Scientist: The target is a bacterial DUF433 domain-containing protein: MDFQYIISDPEILGGKPIIKGTRISVQLILEWIASGASIKDIVEEFPHLPYDGVQEAVLYASRWMDNEIVIETKVRA

The starting minibinder is: SKRREILRVLLRMAFESGDEEFRDYHLERINEVVPFSVETLKKVAKEIYEAFKEKGIPLSEETLELLKRVLQ

Modelled complex:
């Protein structure tokens, strides 16, 4: 599935995935959510960020993990 | 949480700059340090605040109150 809001531009944040039209990285969104914020909290505080774009940042990270099987390293016994 | 409040103030300062280059510069720093410790984030918040003072850029009362609380 193609993302409509998430892009990577090597001239912006060294190519980190960002919300298009901003300098807000997917990583920053995830750190914010991990610190206890909801998507609603984020877009209410910063209304220039599109709700769907912030939601896509979470989806992007989910799909990225699906492509990196190495994360499944825990089983041996 | 304390990390959430520090991230809020960092982003509020960047977006209150009114100057695109100044905002983008600080956003780049924020994106770079976001996974670091609370103590590192506090240090960055102090540095950004001092840069705003040096440039004479006002911060909103709400942002100043948040900054004071996170730096305690």
């Amino acid at each position: 599935m193609d993302f409509q809001y998430i892009i990577s531009d090597p001239e912006i944040l060294g190519g980190k995935p960002i919300i298009k039209g901003t300098r807000i990285s997917v990583q920053l969104i995830l750190e914010w959510i991990a610190s206890g914020a909801s998507i609603k909290d984020i877009v209410e505080e910063f209304p220039h960020l599109p709700y769907d774009g912030v939601q896509e940042a979470v989806l992007y990270a989910s799909r990225w993990m699906d492509n990196e099987i190495v994360i499944e390293t825990k089983v041996r016994a | 949480s304390k990390r959430r409040e520090i991230l809020r103030v960092l982003l509020r300062m960047a977006f209150e700059s009114g100057d695109e280059e100044f905002r983008d510069y600080h956003l780049e720093r924020i994106n770079e340090v976001v996974p670091f410790s609370v103590e590192t984030l506090k240090k960055v918040a102090k540095e950004i605040y001092e840069a705003f003072k040096e440039k004479g850029i006002p911060l909103s009362e709400e942002t100043l109150e948040l900054l004071k609380r996170v730096l305690q």

Where do they meet?

Colleague: The binder's first two helices cover target L28, W32 and F46, a nonpolar patch bordered by charged R23, E31 and E45. All structures and outcomes here are computed and would need experiments to confirm them.

Scientist: Take R to M at position 3, L to F at 11 and V to Y at 34. The original residues touch, respectively, target S35; L28, W32 and F46; and Q27, L28 and E31. How does affinity change?

Colleague: It is predicted to fall sharply, with no reliable bound pose. Larger rings may crowd the interface, but the swaps can't be separated.

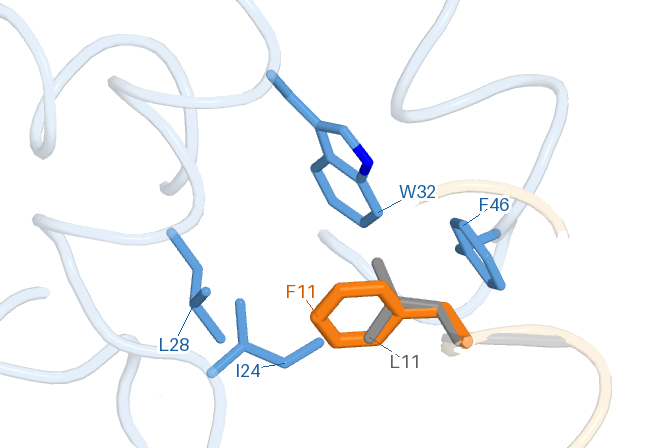
L to F at position 11, with the old side chain gray, the new one orange, and target I24, L28, W32 and F46 blue. These views use one predicted model apiece and draw its polar contacts as dashes; the description keeps to bonds found in a majority of the models.

Scientist: Binder R12 pairs with target E45, and binder N31 hydrogen-bonds to target S25 and the backbone of R23. Should we expect improvement from R to S at position 12, N to D at 31 and V to E at 34?

Colleague: No, expect a steep decline. No convincing complex forms, perhaps because the added negative charge suits target E31 and E45 poorly.

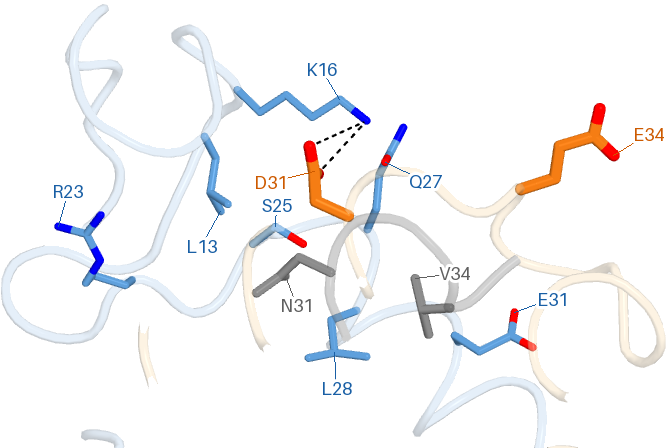
N to D at position 31 and V to E at 34, with target R23, S25 and E31.

Scientist: In helix 1, R4 bonds to target D41 and the G36 backbone, while L7 grazes target E31, W32 and S35. Do R to K at position 4 and L to I at 7 improve complementarity?

Colleague: Yes, predicted binding improves, making this the working design. K4 loses those bonds but stays against target S35, G36 and A37. I7 settles against target W32, which may outweigh the loss, though neither swap is tested alone.

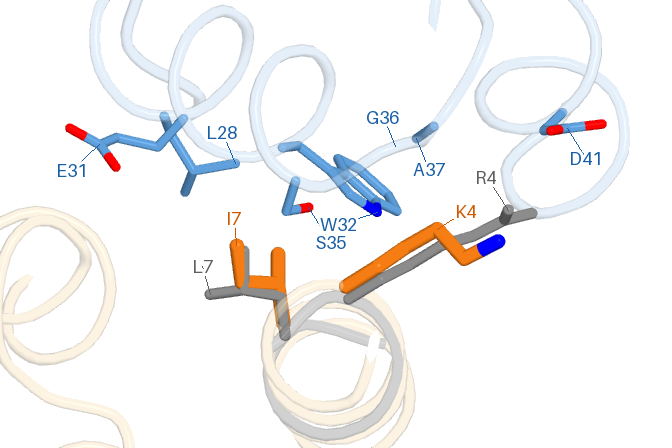
R to K at position 4 and L to I at 7, with target W32, G36 and D41.

Scientist: Does R to Q at position 3, which rests on target S35, reduce affinity?

Colleague: Yes, modelled affinity decreases. Q3 only brushes target S35. Binder V34 and F36 gain contacts, but L11 loses target L28 and F15 loses target I24. A positive charge here may help seat the helix.

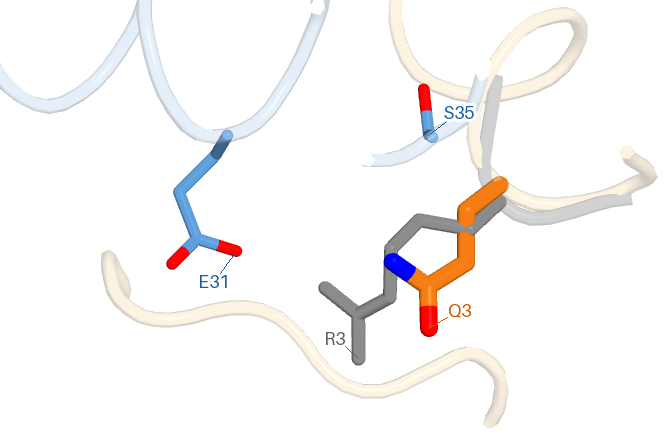
R to Q at position 3, with target E31 and S35.

Scientist: Binder F15 lies against target I24, F46 and H48, and binder D24 forms a salt bridge with target R23. Which way does binding move with F to L at position 15 and D to A at 24?

Colleague: Downward, in the prediction. L15 reaches only target F46, and A24 touches target R23 without the bridge. Either loss could be responsible.

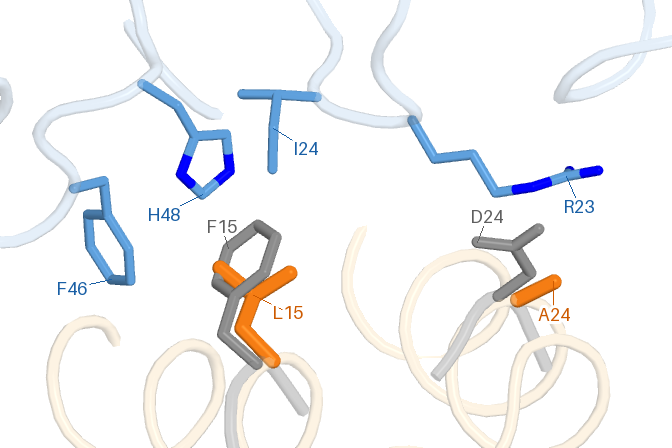
F to L at position 15 and D to A at 24, with target R23, I24, F46 and H48.

Scientist: Consider D to E at position 24, beside target R23, and V to N at 34, beside target L28 and E31. Would that bind better or worse than the working design?

Colleague: Far worse, by prediction, with no dependable pose. Polar asparagine may suit target L28 poorly, though the longer acid could contribute.

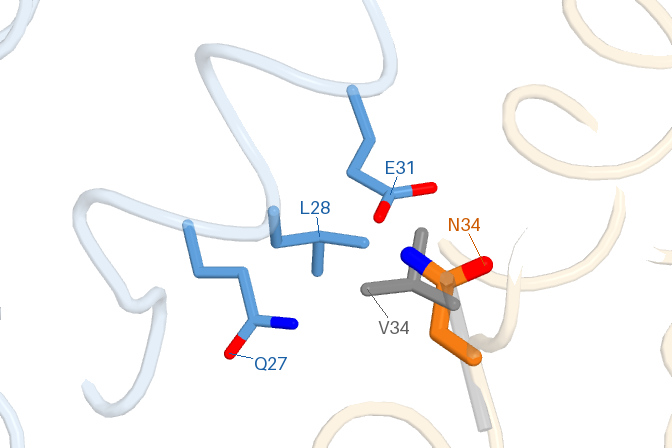
V to N at position 34, with target Q27, L28 and E31.

Scientist: In helix 2, L27 leans on target R23. How does L to K at position 27 change affinity?

Colleague: It probably lowers it greatly; the modelled binder finds no clear placement. Lysine beside arginine likely replaces nonpolar contact with repulsion.

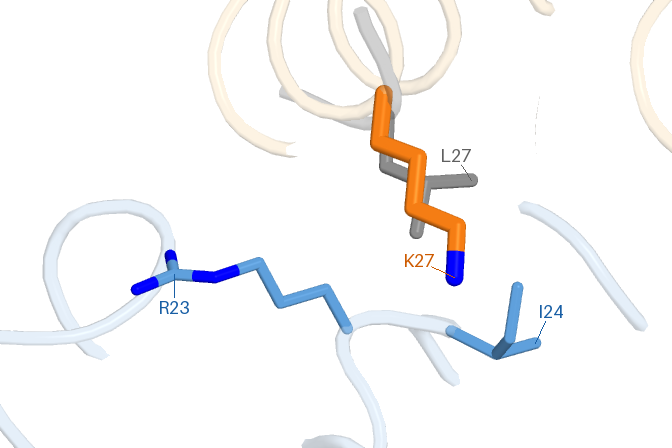
L to K at position 27, overlaid on the earlier pose, with target R23 and I24.

Scientist: If we introduced N to L at position 31, which bonds to target R23 and S25, should the binder improve?

Colleague: No, expect a large decline and no trustworthy pose. Leucine is similar in size, but its side chain cannot make the hydrogen bonds that probably anchor helix 2.

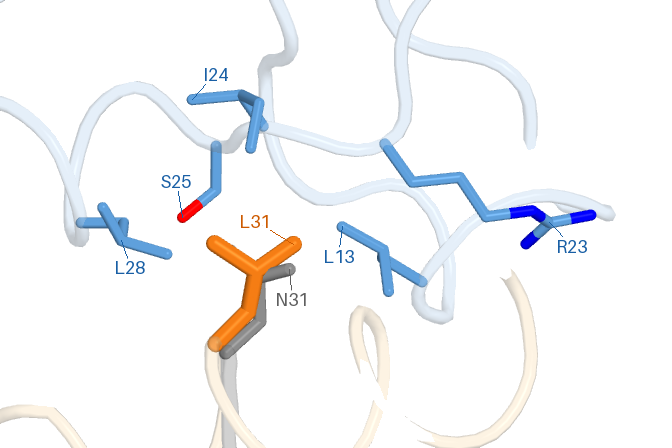
N to L at position 31, overlaid on the earlier pose, with target L13, R23 and S25.

Scientist: Does V to E at position 34 alone improve the fit where valine meets target L28 and E31?

Colleague: No, computed binding is far worse. E34 holds no lasting contact, and binder I30 and F36 meet target L28 as binder L11 leaves it. Repulsion from target E31 may shift the binder.

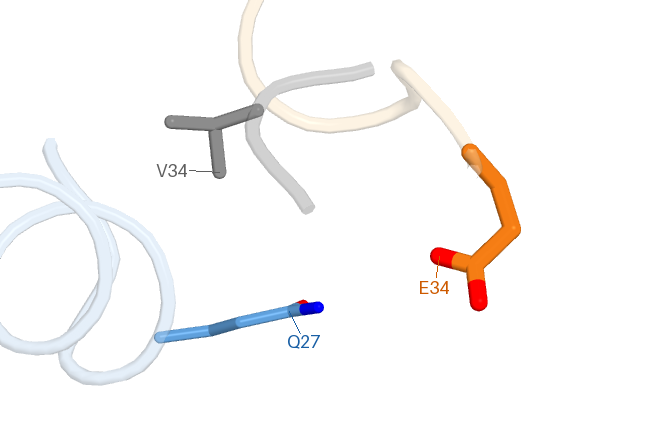
V to E at position 34, with the old binder overlaid on the new pose, beside target Q27.

Scientist: At that same spot, does V to A at position 34 reduce affinity?

Colleague: No, predicted affinity seems steady, and the working design keeps valine. Alanine still touches target L28 and E31, and binder I30 also reaches target L28. A small nonpolar group apparently suffices.

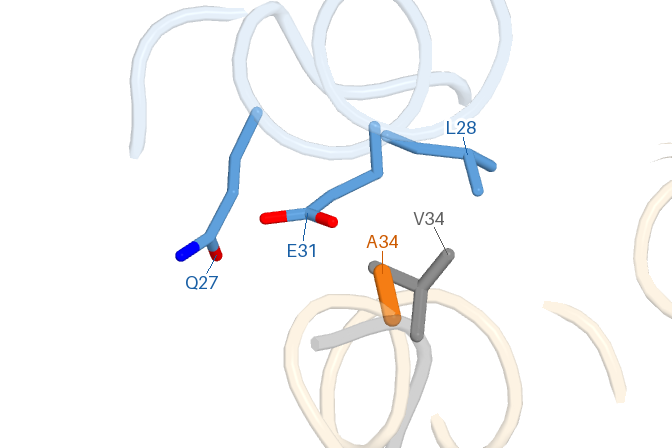
V to A at position 34, with target Q27, L28 and E31.

Scientist: Binder L11 sits among target L28, W32 and F46. Which direction does L to Y at position 11 take binding?

Colleague: Steeply downward, as modelled, leaving no credible complex. The pocket probably lacks room for the ring or a partner for its hydroxyl.

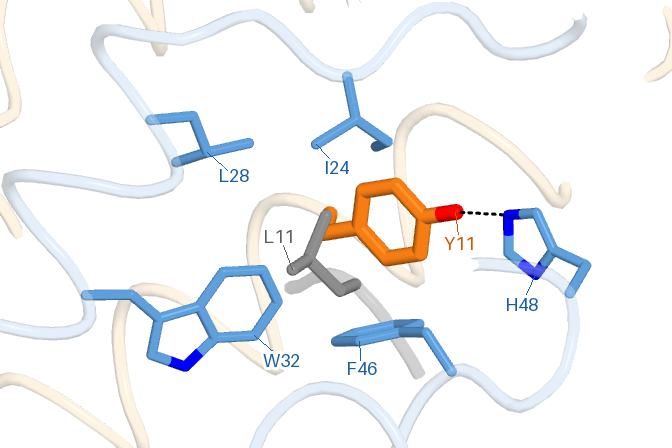
L to Y at position 11, with target L28, W32 and F46.

Scientist: Would R to K at position 3, against target S35, bind better or worse?

Colleague: Better, the prediction says, so it joins the working design. K3 keeps that contact and adds a salt bridge to target E31, while binder K4 gains a backbone hydrogen bond with target W32. Lysine may position its charge better than arginine, whereas glutamine has none to offer.

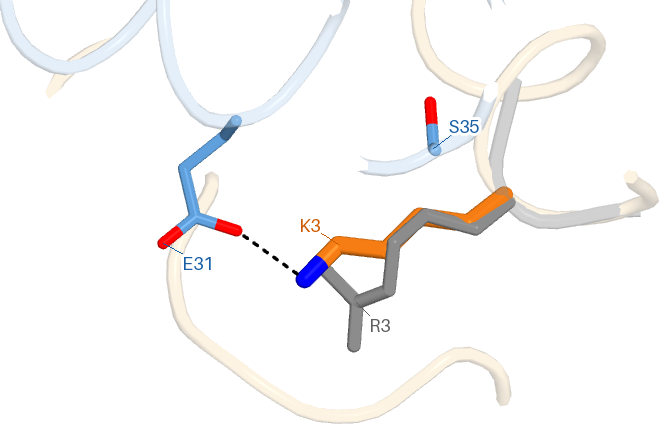
R to K at position 3, with target E31 and S35.

Scientist: How does affinity respond to F to Y at position 15, D to N at 24 and E to D at 28? The old residues touch target I24, F46 and H48; R23; and L13, respectively.

Colleague: It is predicted to stay about level, so the mutant isn't kept. Y15 loses target I24 but hydrogen-bonds to target H48, and the bridge to target R23 passes from binder position 24 to D28. Gains and losses may cancel.

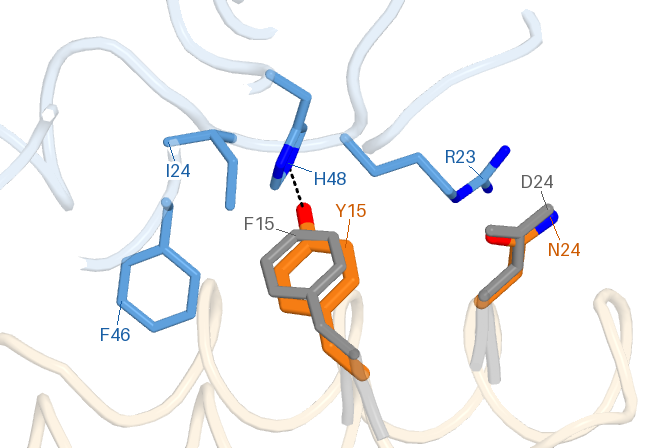
F to Y at position 15 and D to N at 24, with target R23, I24, F46 and H48.

Scientist: Binder E28 touches target L13, loop residue P35 touches target Q27, and K55 in helix 3 has no stable target partner. Do E to D at position 28, P to S at 35 and K to A at 55 improve complementarity?

Colleague: Yes, modelled binding improves, and all three enter the working design. D28 keeps target L13 and joins binder D24 in pairing with target R23. Binder S35 meets target E31, and binder V34 regains target Q27. The added bridge plausibly helps, but no mutant isolates it.

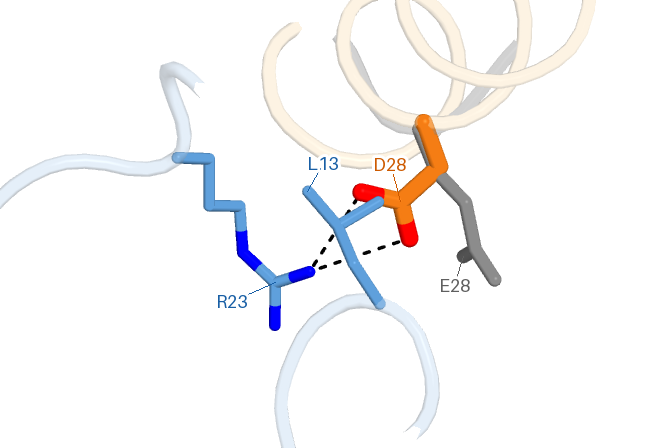
E to D at position 28, with target L13 and R23.

Scientist: Binder I30 skims target L28, next to N31 with its bonds to target R23 and S25. Do I to Y at position 30 and N to H at 31 reduce affinity?

Colleague: Yes, computed affinity drops greatly. Both rings contact target L28, and H31 still bonds to target S25, but the bond to the target's R23 backbone disappears. Binder S35 also leaves target E31. Those losses may matter, though they hardly explain so large a drop.

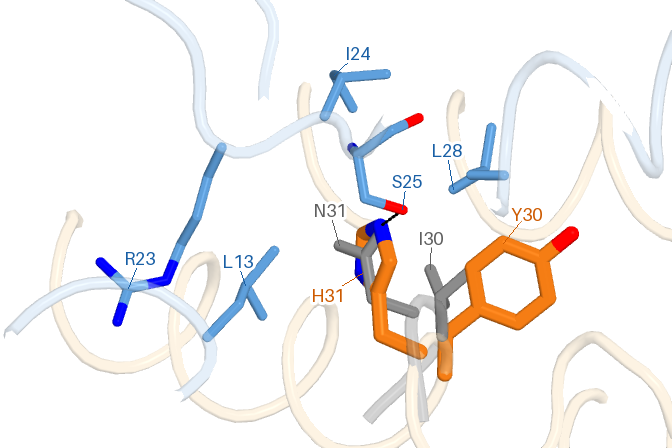
I to Y at position 30 and N to H at 31, with target R23, S25 and L28.

Scientist: Which way does binding go with F to Y at position 15, D to N at 24 and V to A at 34? Their current target partners include I24, R23 and L28, respectively.

Colleague: No real change is predicted, so the working design stands. Y15 again trades target I24 for a hydrogen bond to H48, N24 loses the salt bridge, and A34 retains only target L28. Binder I7 and I30 now reach that leucine too, perhaps compensating.

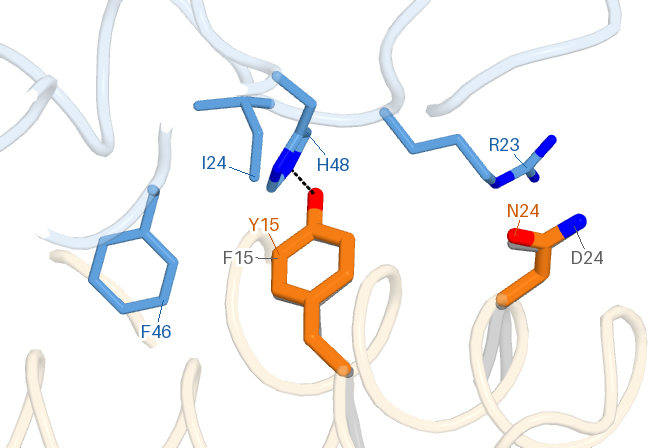
F to Y at position 15 and D to N at 24, with target R23, I24, F46 and H48.

Scientist: Would L to E at position 11, amid target L28, W32 and F46, bind better or worse?

Colleague: Far worse is the expectation, with no settled pose. Burying a charge among nonpolar side chains is probably too costly.

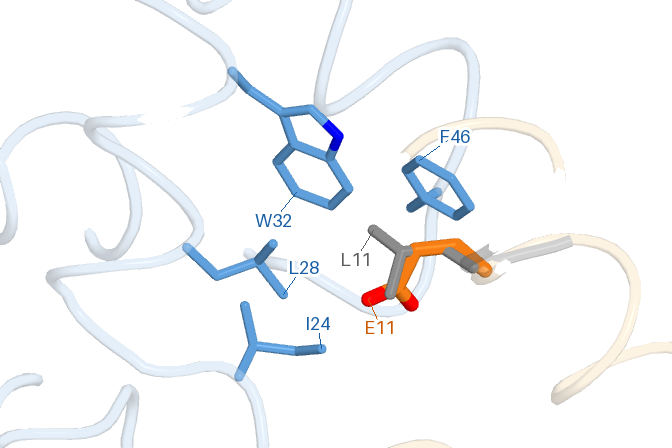
L to E at position 11, with target L28, W32 and F46.

Scientist: Binder I7 touches target E31 and W32, while R8 and D28 pair with target E45 and R23. How do I to Y at position 7, R to M at 8 and D to A at 28 change affinity?

Colleague: Predicted affinity falls a long way. Y7 adds contact with target L28, but M8 and A28 cannot form salt bridges, and binder K3 loses its bridge to target E31. The lost charge pairing probably outweighs the added packing.

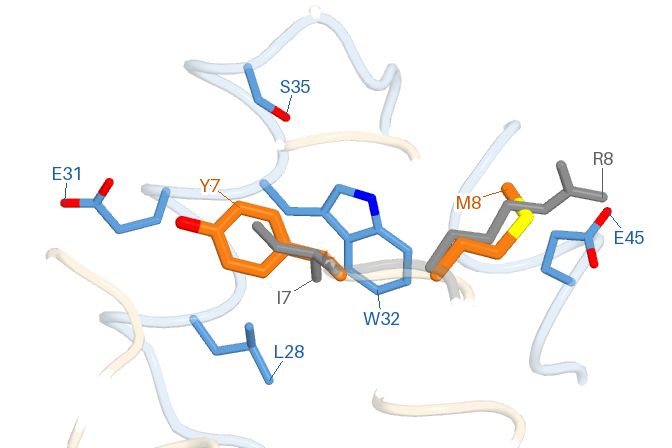
I to Y at position 7 and R to M at 8, with target L28, E31, W32 and E45.

Scientist: Should we expect improvement from K to Y at position 3, F to Y at 15 and N to M at 31? Their present target partners include E31, F46 and S25, respectively.

Colleague: No, expect a severe decline, without a well-defined complex. Y15 is tolerated in other mutants, so suspicion falls on losing the lysine's charge or the asparagine's hydrogen bonds.

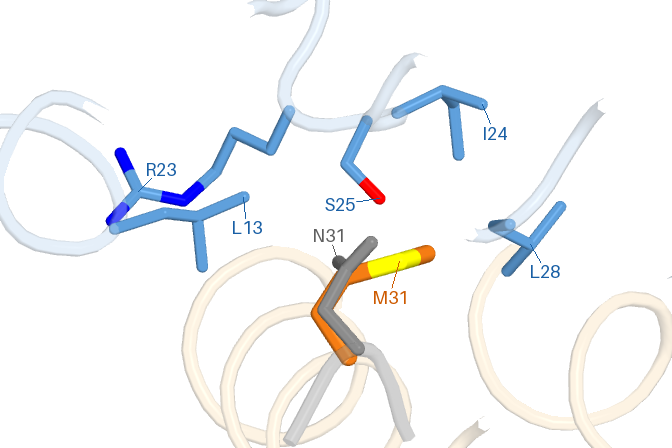
N to M at position 31, with target L13, R23 and S25.

Scientist: Which design is best overall?

Colleague: The working design, predicted to bind far better than the start. It carries R to K at positions 3 and 4, L to I at 7, E to D at 28, P to S at 35 and K to A at 55: SKKKEIIRVLLRMAFESGDEEFRDYHLDRINEVVSFSVETLKKVAKEIYEAFKEAGIPLSEETLELLKRVLQ

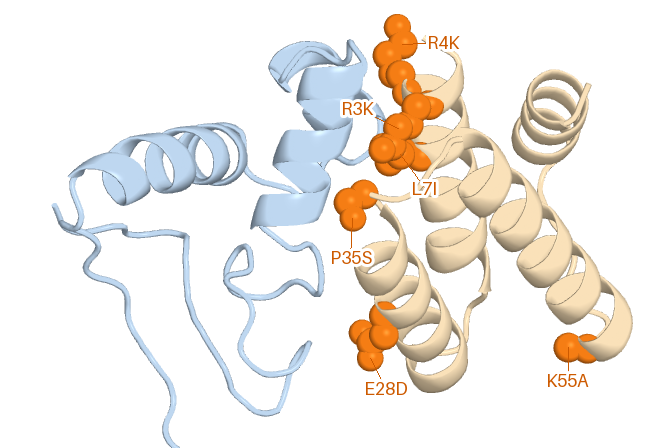
The final complex, with the target pale blue, the binder pale orange and the changed side chains as orange spheres.

Scientist: So what does this target want from a binder?

Colleague: The predictions favor a closely fitted nonpolar center: leucine at binder position 11 among target L28, W32 and F46, isoleucine at 7, an aromatic ring at 15, and valine or alanine at 34. They also favor asparagine at 31, hydrogen-bonding to target S25 and the R23 backbone.

Around that center they favor complementary charges: lysine at 3 for target E31, arginines at 8 and 12 for target E45, and aspartates at 24 and 28 for target R23, with leucine at 27 alongside. Support for positions 7, 8, 12, 15, 24 and 28 comes only from combined swaps. The predictions argue against rings or an acid at 11, an acid at 34, lysine at 27, losing the charge at 3, and replacing the asparagine at 31.